# A nanobody against a GyrI-like protein from Sporosarcina

An aspartate on a β-strand, sharing its site with several aromatic side chains, marks this face of the GyrI-like domain-containing protein from Sporosarcina. Helices and loops supply the rest of the surface offered to the binder, a 123-residue nanobody. All structures and outcomes here are computed predictions of the interface, with nothing measured.

Target sequence: MEPIQLREMEKIRVIGFTVTDSLRNIIEKGFVRDMHNTIKDRMSELESRTGNGVYLIQIYPTDEAFTPDLPYENIVGVGVSNDQHIPEGMMEYTIPAGRYAHFLHQGPESNIHQTYDGITEWLRNQYCDPSREIDIEYWDDRYKGESEDSEIDLYVPLRK

Starting nanobody: QVQLQESGGGLVQAGGSLRLSCTASGRTSSLYNIGWFRQAPGKEREFVATVLIPKSAPDYADSVKGRFTISRDNAKNTVYLQMNSLKPEDTAVYYCAASEGVKMSRTEEVDYWGQGTQVTVSS

Folding the sequences together gives this model.
Amino acid sequence: MEPIQLREMEKIRVIGFTVTDSLRNIIEKGFVRDMHNTIKDRMSELESRTGNGVYLIQIYPTDEAFTPDLPYENIVGVGVSNDQHIPEGMMEYTIPAGRYAHFLHQGPESNIHQTYDGITEWLRNQYCDPSREIDIEYWDDRYKGESEDSEIDLYVPLRK
Amino acid sequence: QVQLQESGGGLVQAGGSLRLSCTASGRTSSLYNIGWFRQAPGKEREFVATVLIPKSAPDYADSVKGRFTISRDNAKNTVYLQMNSLKPEDTAVYYCAASEGVKMSRTEEVDYWGQGTQVTVSS
Repeated sequence: MEPIQLREMEKIRVIGFTVTDSLRNIIEKGFVRDMHNTIKDRMSELESRTGNGVYLIQIYPTDEAFTPDLPYENIVGVGVSNDQHIPEGMMEYTIPAGRYAHFLHQGPESNIHQTYDGITEWLRNQYCDPSREIDIEYWDDRYKGESEDSEIDLYVPLRK
Repeated sequence: QVQLQESGGGLVQAGGSLRLSCTASGRTSSLYNIGWFRQAPGKEREFVATVLIPKSAPDYADSVKGRFTISRDNAKNTVYLQMNSLKPEDTAVYYCAASEGVKMSRTEEVDYWGQGTQVTVSS
């Protein structure tokens, strides 16, 4: 799998919700799905949004191998300008400025692991080590569930 | 609704390597786990390794960590078990296993079984 673009990106301020838990618990208990629903219900509280989509930001521990039971941080939120106040119960995170590889997941959401496997293989070919501290998903009106026409953006940091 | 077919078993000397394959067919989009169990003669079937979908996160039994590696080839709907530094204690029938649940470390959590492939490690 090849990235559709390599990008130099400015930092992105994101306001939303966070959970730290294992992949197994996130799937079983629906934490990320619930945060997506909550941010959509409260989107009107964020008047200084910079786009219409929702970010999922996955932040990995750097000192442990990734397993189904390893806790990692998951942030679901929307991009905002610097003057946006943080509503009650929400938090902020800034996606670092830097170079990113932009991949497109095309097709059913349930197949997204195929895109992640492709990203991992591409990184292995570039650097021999596919590890990274962060994965970013961007979900907008191109997302269509299990449709073959559904699209989700994925961004992974490039090494210098 | 899901069928699992193993291959790659055989006889190998201690310290050697084998690679097992499991190809899944049918309604595979419902699966959260694909992996391997084994059963030595006179023993209960035990967990060896799995990958948890969607991120293909691998998990291993303590007895095989560092020696066995599980991986996927999504284009072929195939899961591999690379077995290195084999010991006589690894002698068993190896079963491909799959589950629609997020846990698969116990036989009760498995929804689909393969027919098994024999691995024999001679000293």

Numbering runs sequentially along each chain and follows no antibody scheme. Each mutant is built on, and compared with, the baseline, the best design so far. The starting nanobody has no reliably predicted pose.

## The CDR2 and CDR3 loops

The first mutant changes alanine 57 to phenylalanine in CDR2, where no contacts can yet be assigned. The edit is predicted to destabilize the complex. The pose remains uncertain, so there is no structural explanation to offer.

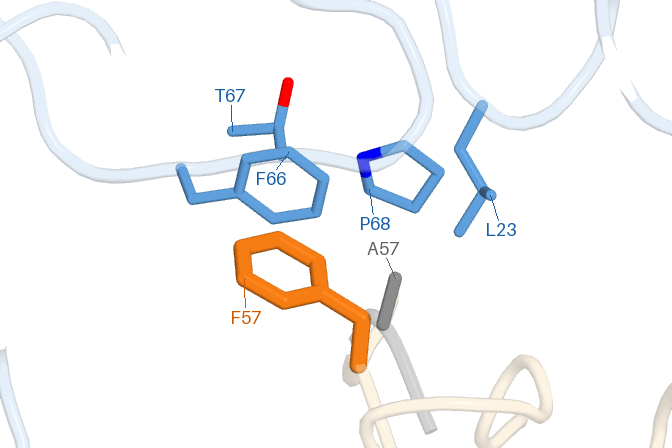
Alanine 57 to phenylalanine near target Leu23, Phe66, Thr67 and Pro68, with the old side chain gray, the new one orange and target residues blue. Dashes in these pictures mark polar contacts in a single prediction; some don't hold up in repeat predictions, and the text doesn't count them.

In CDR3, lysine 103 to threonine also replaces a residue without known partners. It appears to boost predicted binding and enters the baseline. A credible pose emerges, with Thr103 hydrogen-bonded to target Arg24. Removing a positive charge near that arginine plausibly helps.

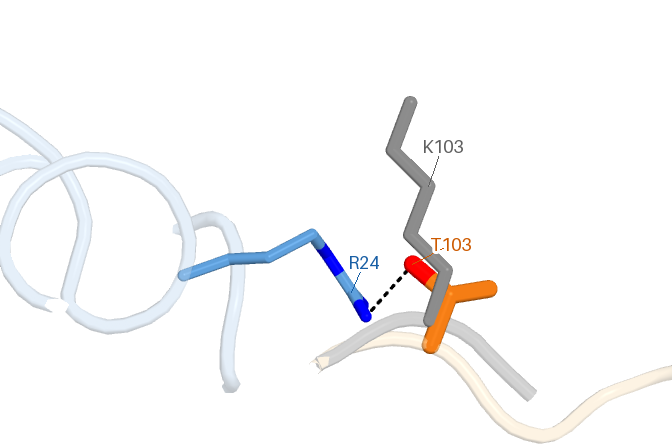
Lysine 103 to threonine beside target Arg24.

Isoleucine 53 to glycine comes paired with serine 105 to threonine. Ile53 rests against target His113, while Ser105 has no consistent partner. The result is a large decline in predicted binding, and the pose becomes uncertain. Losing the isoleucine's packing is a likely cause, but the two edits cannot be separated.

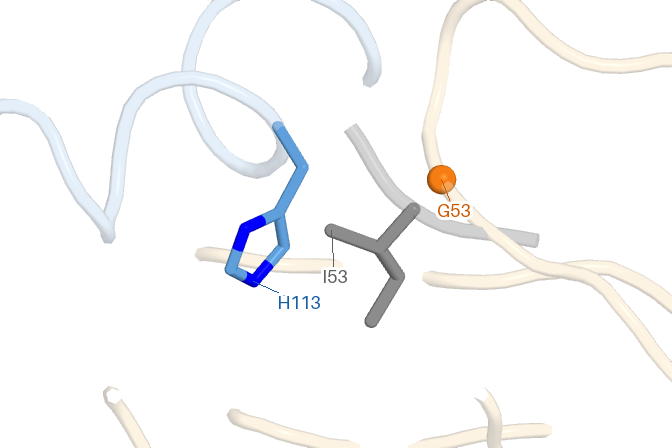
Isoleucine 53 to glycine beside target His113, with the mutant laid onto the baseline pose.

Lysine 55 to tyrosine alters a well-connected CDR2 residue. The lysine lies against target Leu23, Gln58, Tyr60, Phe66 and Tyr116, hydrogen-bonds to Tyr60 and forms a salt bridge with Asp135, the strand aspartate. The mutant is predicted to bind far more weakly and has no dependable pose. Tyrosine cannot keep the salt bridge and presumably finds nothing to compensate.

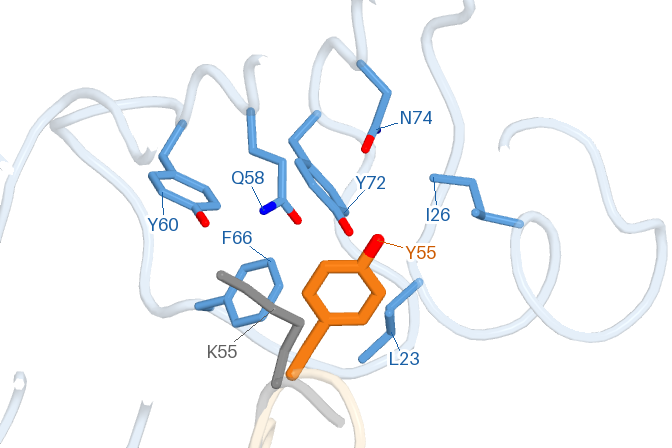
Lysine 55 to tyrosine, laid onto the baseline pose, among target Gln58, Tyr60, Phe66 and their neighbors.

## The surface around target Arg24 and Pro68

The next mutant combines leucine 52 to phenylalanine with alanine 57 to phenylalanine. Leu52 touches target Leu23, Arg24, Ile27 and Pro68, and Ala57 touches Phe66, Thr67 and Pro68. In the model, the pair increases binding, and both edits are carried forward.

Phe52 keeps the leucine's partners except Ile27, and Phe57 covers Thr67 and Pro68. Binder Lys55 leaves Gln58, while binder Asp59 leaves Pro68 and the like charge of target Asp69. Aromatic rings pack well against proline, which may explain the gain, as may the eased repulsion.

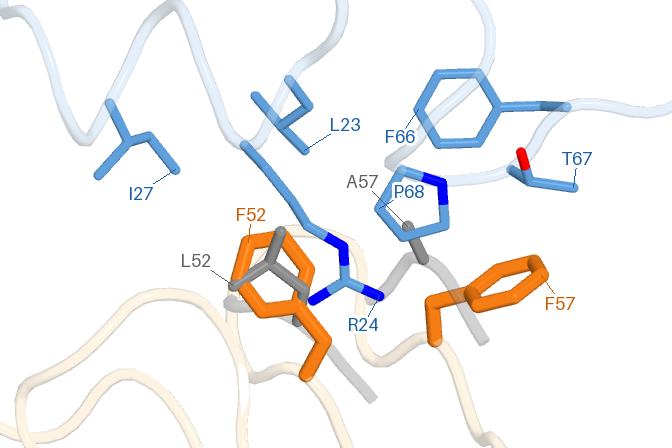
Leucine 52 and alanine 57 to phenylalanine, with target Leu23, Arg24, Ile27, Phe66, Thr67 and Pro68.

Threonine 103 to histidine replaces a side chain that now leans on target Arg24. Predicted binding is, tentatively, unchanged, and threonine stays. Histidine only grazes the arginine, suggesting that close contact here matters less than the absence of lysine.

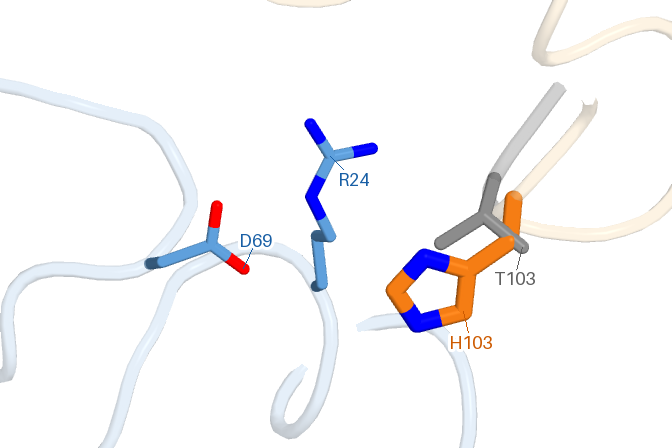
Threonine 103 to histidine near target Arg24 and Asp69.

Valine 102 to isoleucine adds one carbon to a CDR3 residue that sits against target Arg24, Ile27 and Glu28 and hydrogen-bonds to Arg24 through its backbone. The modelled complex is destabilized. All those contacts persist, so they do not explain the loss, though the space may be tight.

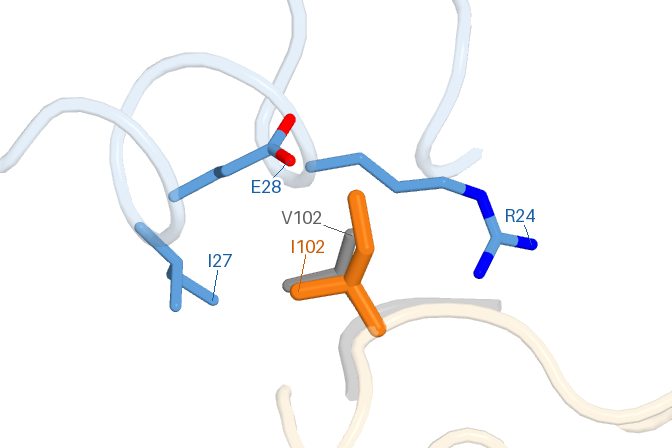
Valine 102 to isoleucine against target Arg24, Ile27 and Glu28.

Phenylalanine 57 to alanine removes the ring from target Thr67 and Pro68 while retaining binder Phe52. This appears to compromise predicted binding severely. Alanine touches Phe66 and Pro68, and binder Asn74 gains a hydrogen bond to target Asp117, evidently without making up the difference. Phe57 therefore contributes in this setting, although it was unfavorable in the starting design.

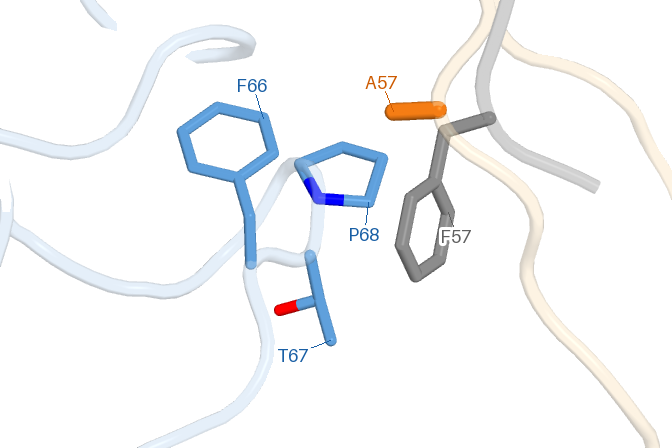
Phenylalanine 57 to alanine beside target Phe66, Thr67 and Pro68.

## CDR2 between target Ile27 and Asp135

Proline 54 to alanine opens a ring that rests on target Ile27. Predicted binding declines steeply, and no reliable pose remains. Alanine offers less nonpolar surface and less backbone restraint, and either loss could matter.

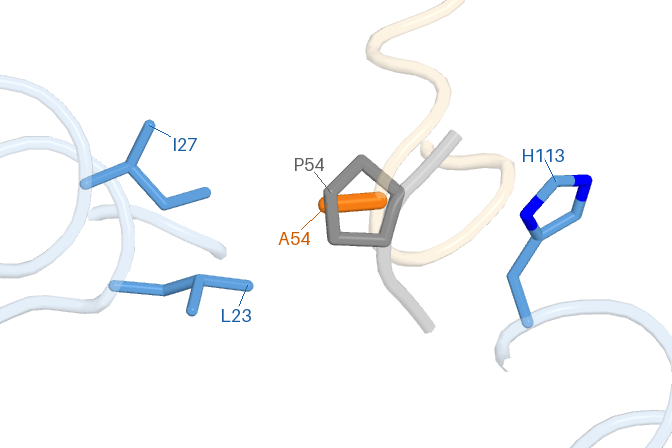
Proline 54 to alanine near target Leu23, Ile27 and His113.

Proline 54 to phenylalanine puts a larger ring at the same Ile27 contact. Mutant and baseline are expected to bind about equally, so proline stays. Phe54 reaches target Leu23, Ile27 and His113, but binder Phe52 loses Arg24, and the hydrogen bonds from binder Lys55 to Tyr60 and binder Ser56 to Asp117 disappear. The added packing seems to offset these losses.

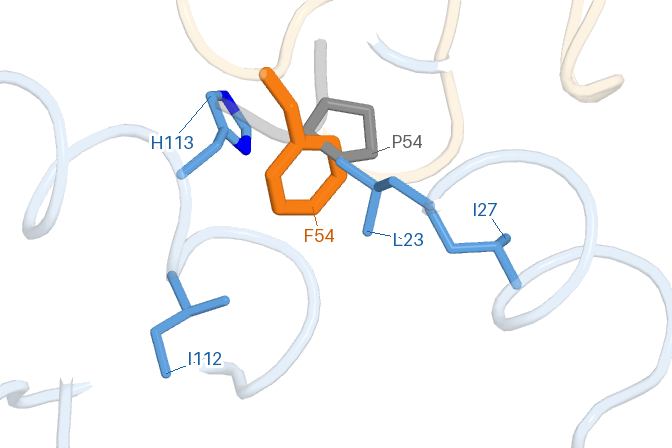
Proline 54 to phenylalanine among target Leu23, Ile27, Ile112 and His113.

Serine 56 to lysine replaces the hydrogen-bond partner of target Asp117. According to the model, binding decreases. Yet Lys56 lies against Asp117 and forms a salt bridge, and binder Asn74 also bonds to it. The cost of desolvating and ordering a long charged side chain may outweigh the pairing.

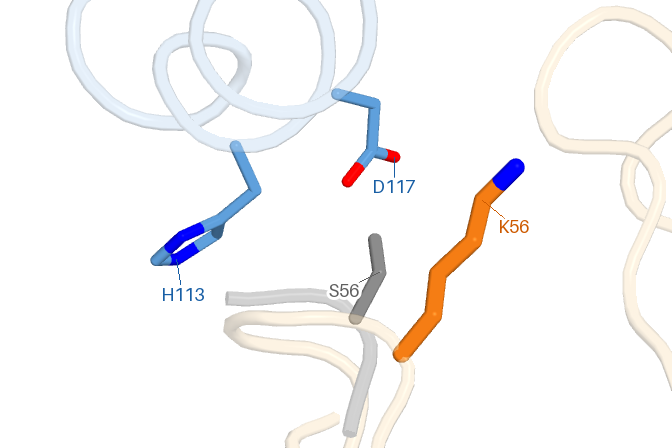
Serine 56 to lysine beside target His113 and Asp117.

Proline 54 to tryptophan again replaces the residue on target Ile27. Predicted binding is sharply reduced, and the pose can no longer be trusted. Since phenylalanine is tolerated, the double ring probably exceeds the available room.

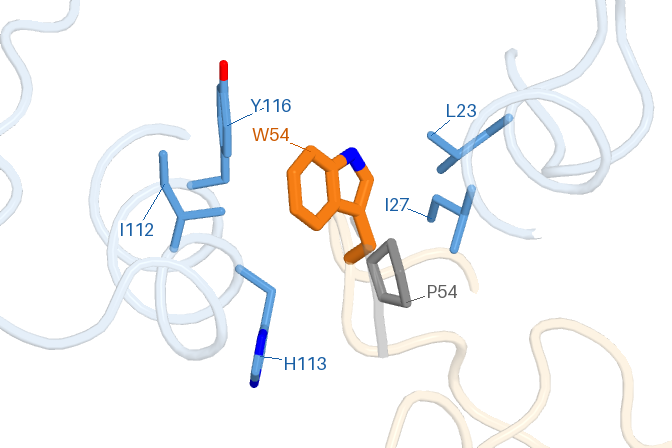
Proline 54 to tryptophan among target Leu23, Ile27, Ile112, His113 and Tyr116.

Lysine 55 to tryptophan removes a residue that now touches target Leu23 and Phe66 and bonds to Tyr60 and Asp135. The predicted stability of the complex is essentially unchanged, and lysine is retained. Trp55 packs against Tyr60 and Phe66. Binder Pro54 loses Ile27, and binder Asn74 replaces Ser56 as the partner of Asp117. Broad aromatic packing may substitute for the salt bridge, something tyrosine did not achieve in an earlier baseline.

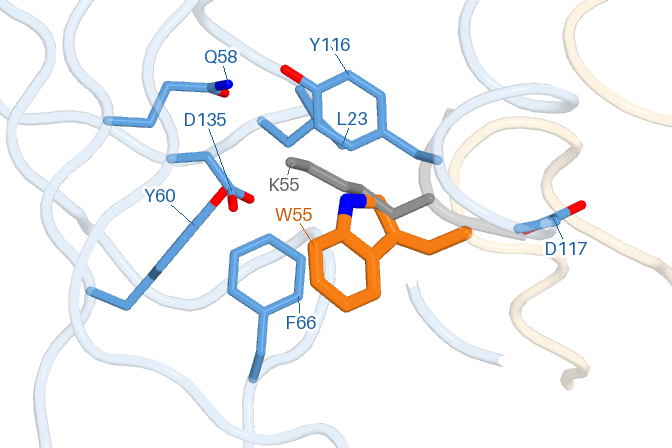
Lysine 55 to tryptophan among target Tyr60, Phe66, Tyr116, Asp135 and their neighbors.

## The CDR3 and CDR1 flanks

Valine 102 to glutamate places a charge where valine meets target Arg24, Ile27 and Glu28. It appears to weaken predicted binding greatly, leaving no convincing pose. Although Arg24 could pair with a carboxylate, nonpolar Ile27 and acidic Glu28 probably make poor neighbors for it.

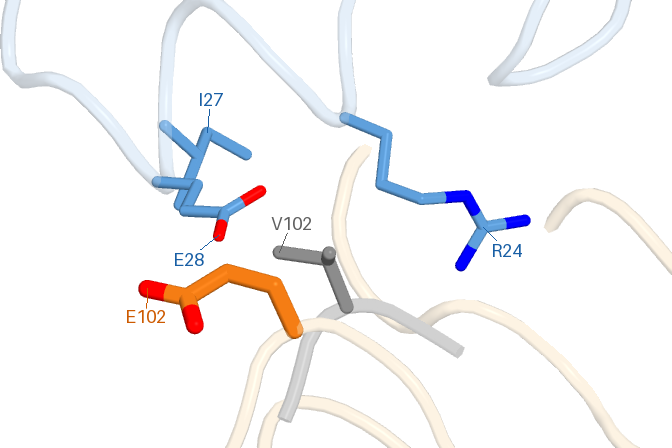
Valine 102 to glutamate beside target Arg24, Ile27 and Glu28.

Serine 29 to asparagine, in CDR1, accompanies threonine 103 to tyrosine. Ser29 brushes target Ser110 and Glu146, and Thr103 rests on Arg24. Together they bring no appreciable shift in predicted binding, and neither is kept. Asn29 hydrogen-bonds to both of the serine's neighbors, Tyr103 packs against Arg24, and binder Asn74 bonds to Asp117. Such bonds may simply replace bonds to water.

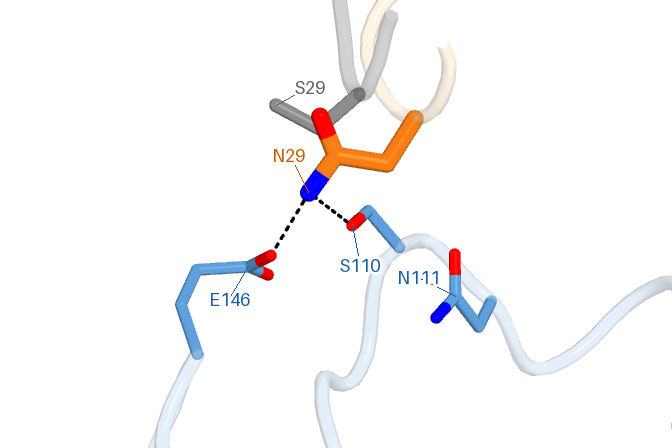
Serine 29 to asparagine near target Ser110, Asn111 and Glu146.

Serine 29 to tyrosine is tested with phenylalanine 52 to tryptophan. The serine only skims target Ser110 and Glu146, whereas Phe52 contacts Leu23, Arg24 and Pro68. This mutant is predicted to bind much more weakly than the baseline. Tyr29 lies against Glu146, and Trp52 adds Ile27 to its partners. These contacts do not explain the drop, and neither edit can be singled out.

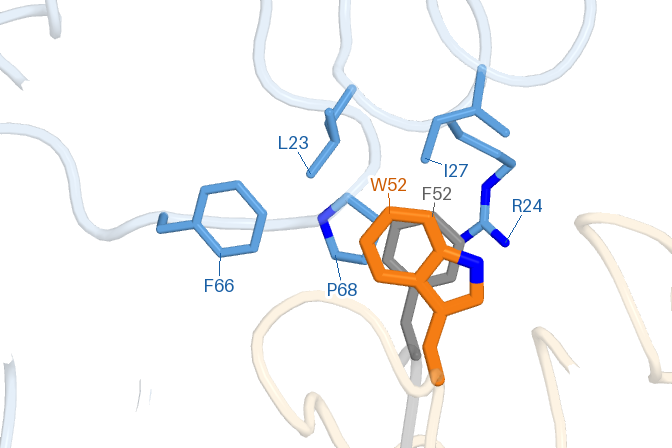
Phenylalanine 52 to tryptophan among target Leu23, Arg24, Ile27, Phe66 and Pro68.

## The aromatic surroundings of target Asp135

Lysine 55 to arginine keeps the charge of the residue that touches target Leu23 and Phe66, hydrogen-bonds to Tyr60 and pairs with Asp135. In the model, binding increases greatly, and the edit joins the baseline.

Arg55 preserves the salt bridge, hydrogen-bonds to both Gln58 and Tyr60, and packs against Phe66 and Tyr116. Its flat guanidinium group offers several hydrogen-bond donors and suits aromatic neighbors, which apparently outweighs the nearby positive charge of target Arg132.

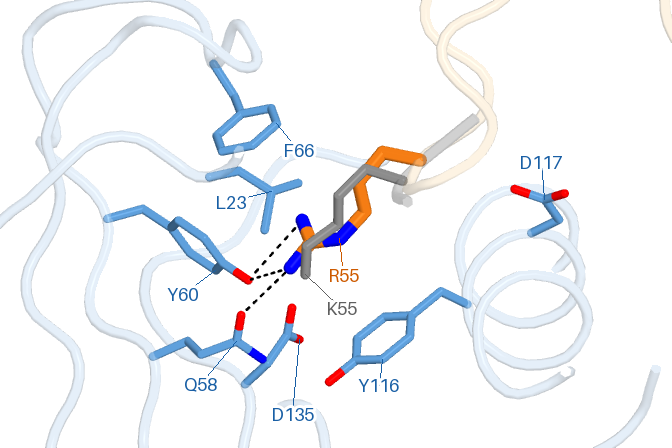
Lysine 55 to arginine among target Gln58, Tyr60, Phe66, Tyr116, Asp135 and their neighbors.

## The assembled interface

The best design carries Phe52, Arg55, Phe57 and Thr103. It has a confidently modelled interface and is predicted to bind far better than the starting nanobody.

Final nanobody: QVQLQESGGGLVQAGGSLRLSCTASGRTSSLYNIGWFRQAPGKEREFVATVFIPRSFPDYADSVKGRFTISRDNAKNTVYLQMNSLKPEDTAVYYCAASEGVTMSRTEEVDYWGQGTQVTVSS

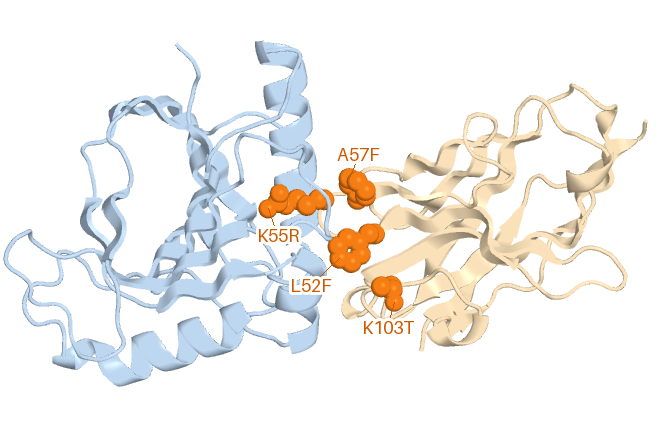
The final complex, with the target pale blue, the binder pale orange and side chains that differ from the start as orange spheres.

The predictions favor an interface carried by CDR2. At binder position 55 they prefer arginine, which serves target Asp135 and its polar and aromatic neighbors at once. Phenylalanines at 52 and 57 share target Pro68, Ile53 covers His113, Pro54 meets Ile27, and a small hydroxyl at 56 suits Asp117. Outside this loop, binder Tyr32 rests on Ile27, framework Arg72 bonds to His113, and compact, nonpolar Val102 fits against Arg24, Ile27 and Glu28. Position 103 seems to accept several uncharged side chains.

The predictions disfavor lysine at 56 or 103, alanine or tryptophan at 54, tyrosine at 55, isoleucine or glutamate at 102, and loss of the ring at 57 once Phe52 is present. They favor side chains matched to their surroundings in size and chemistry, since extra contacts alone often bring no computed gain.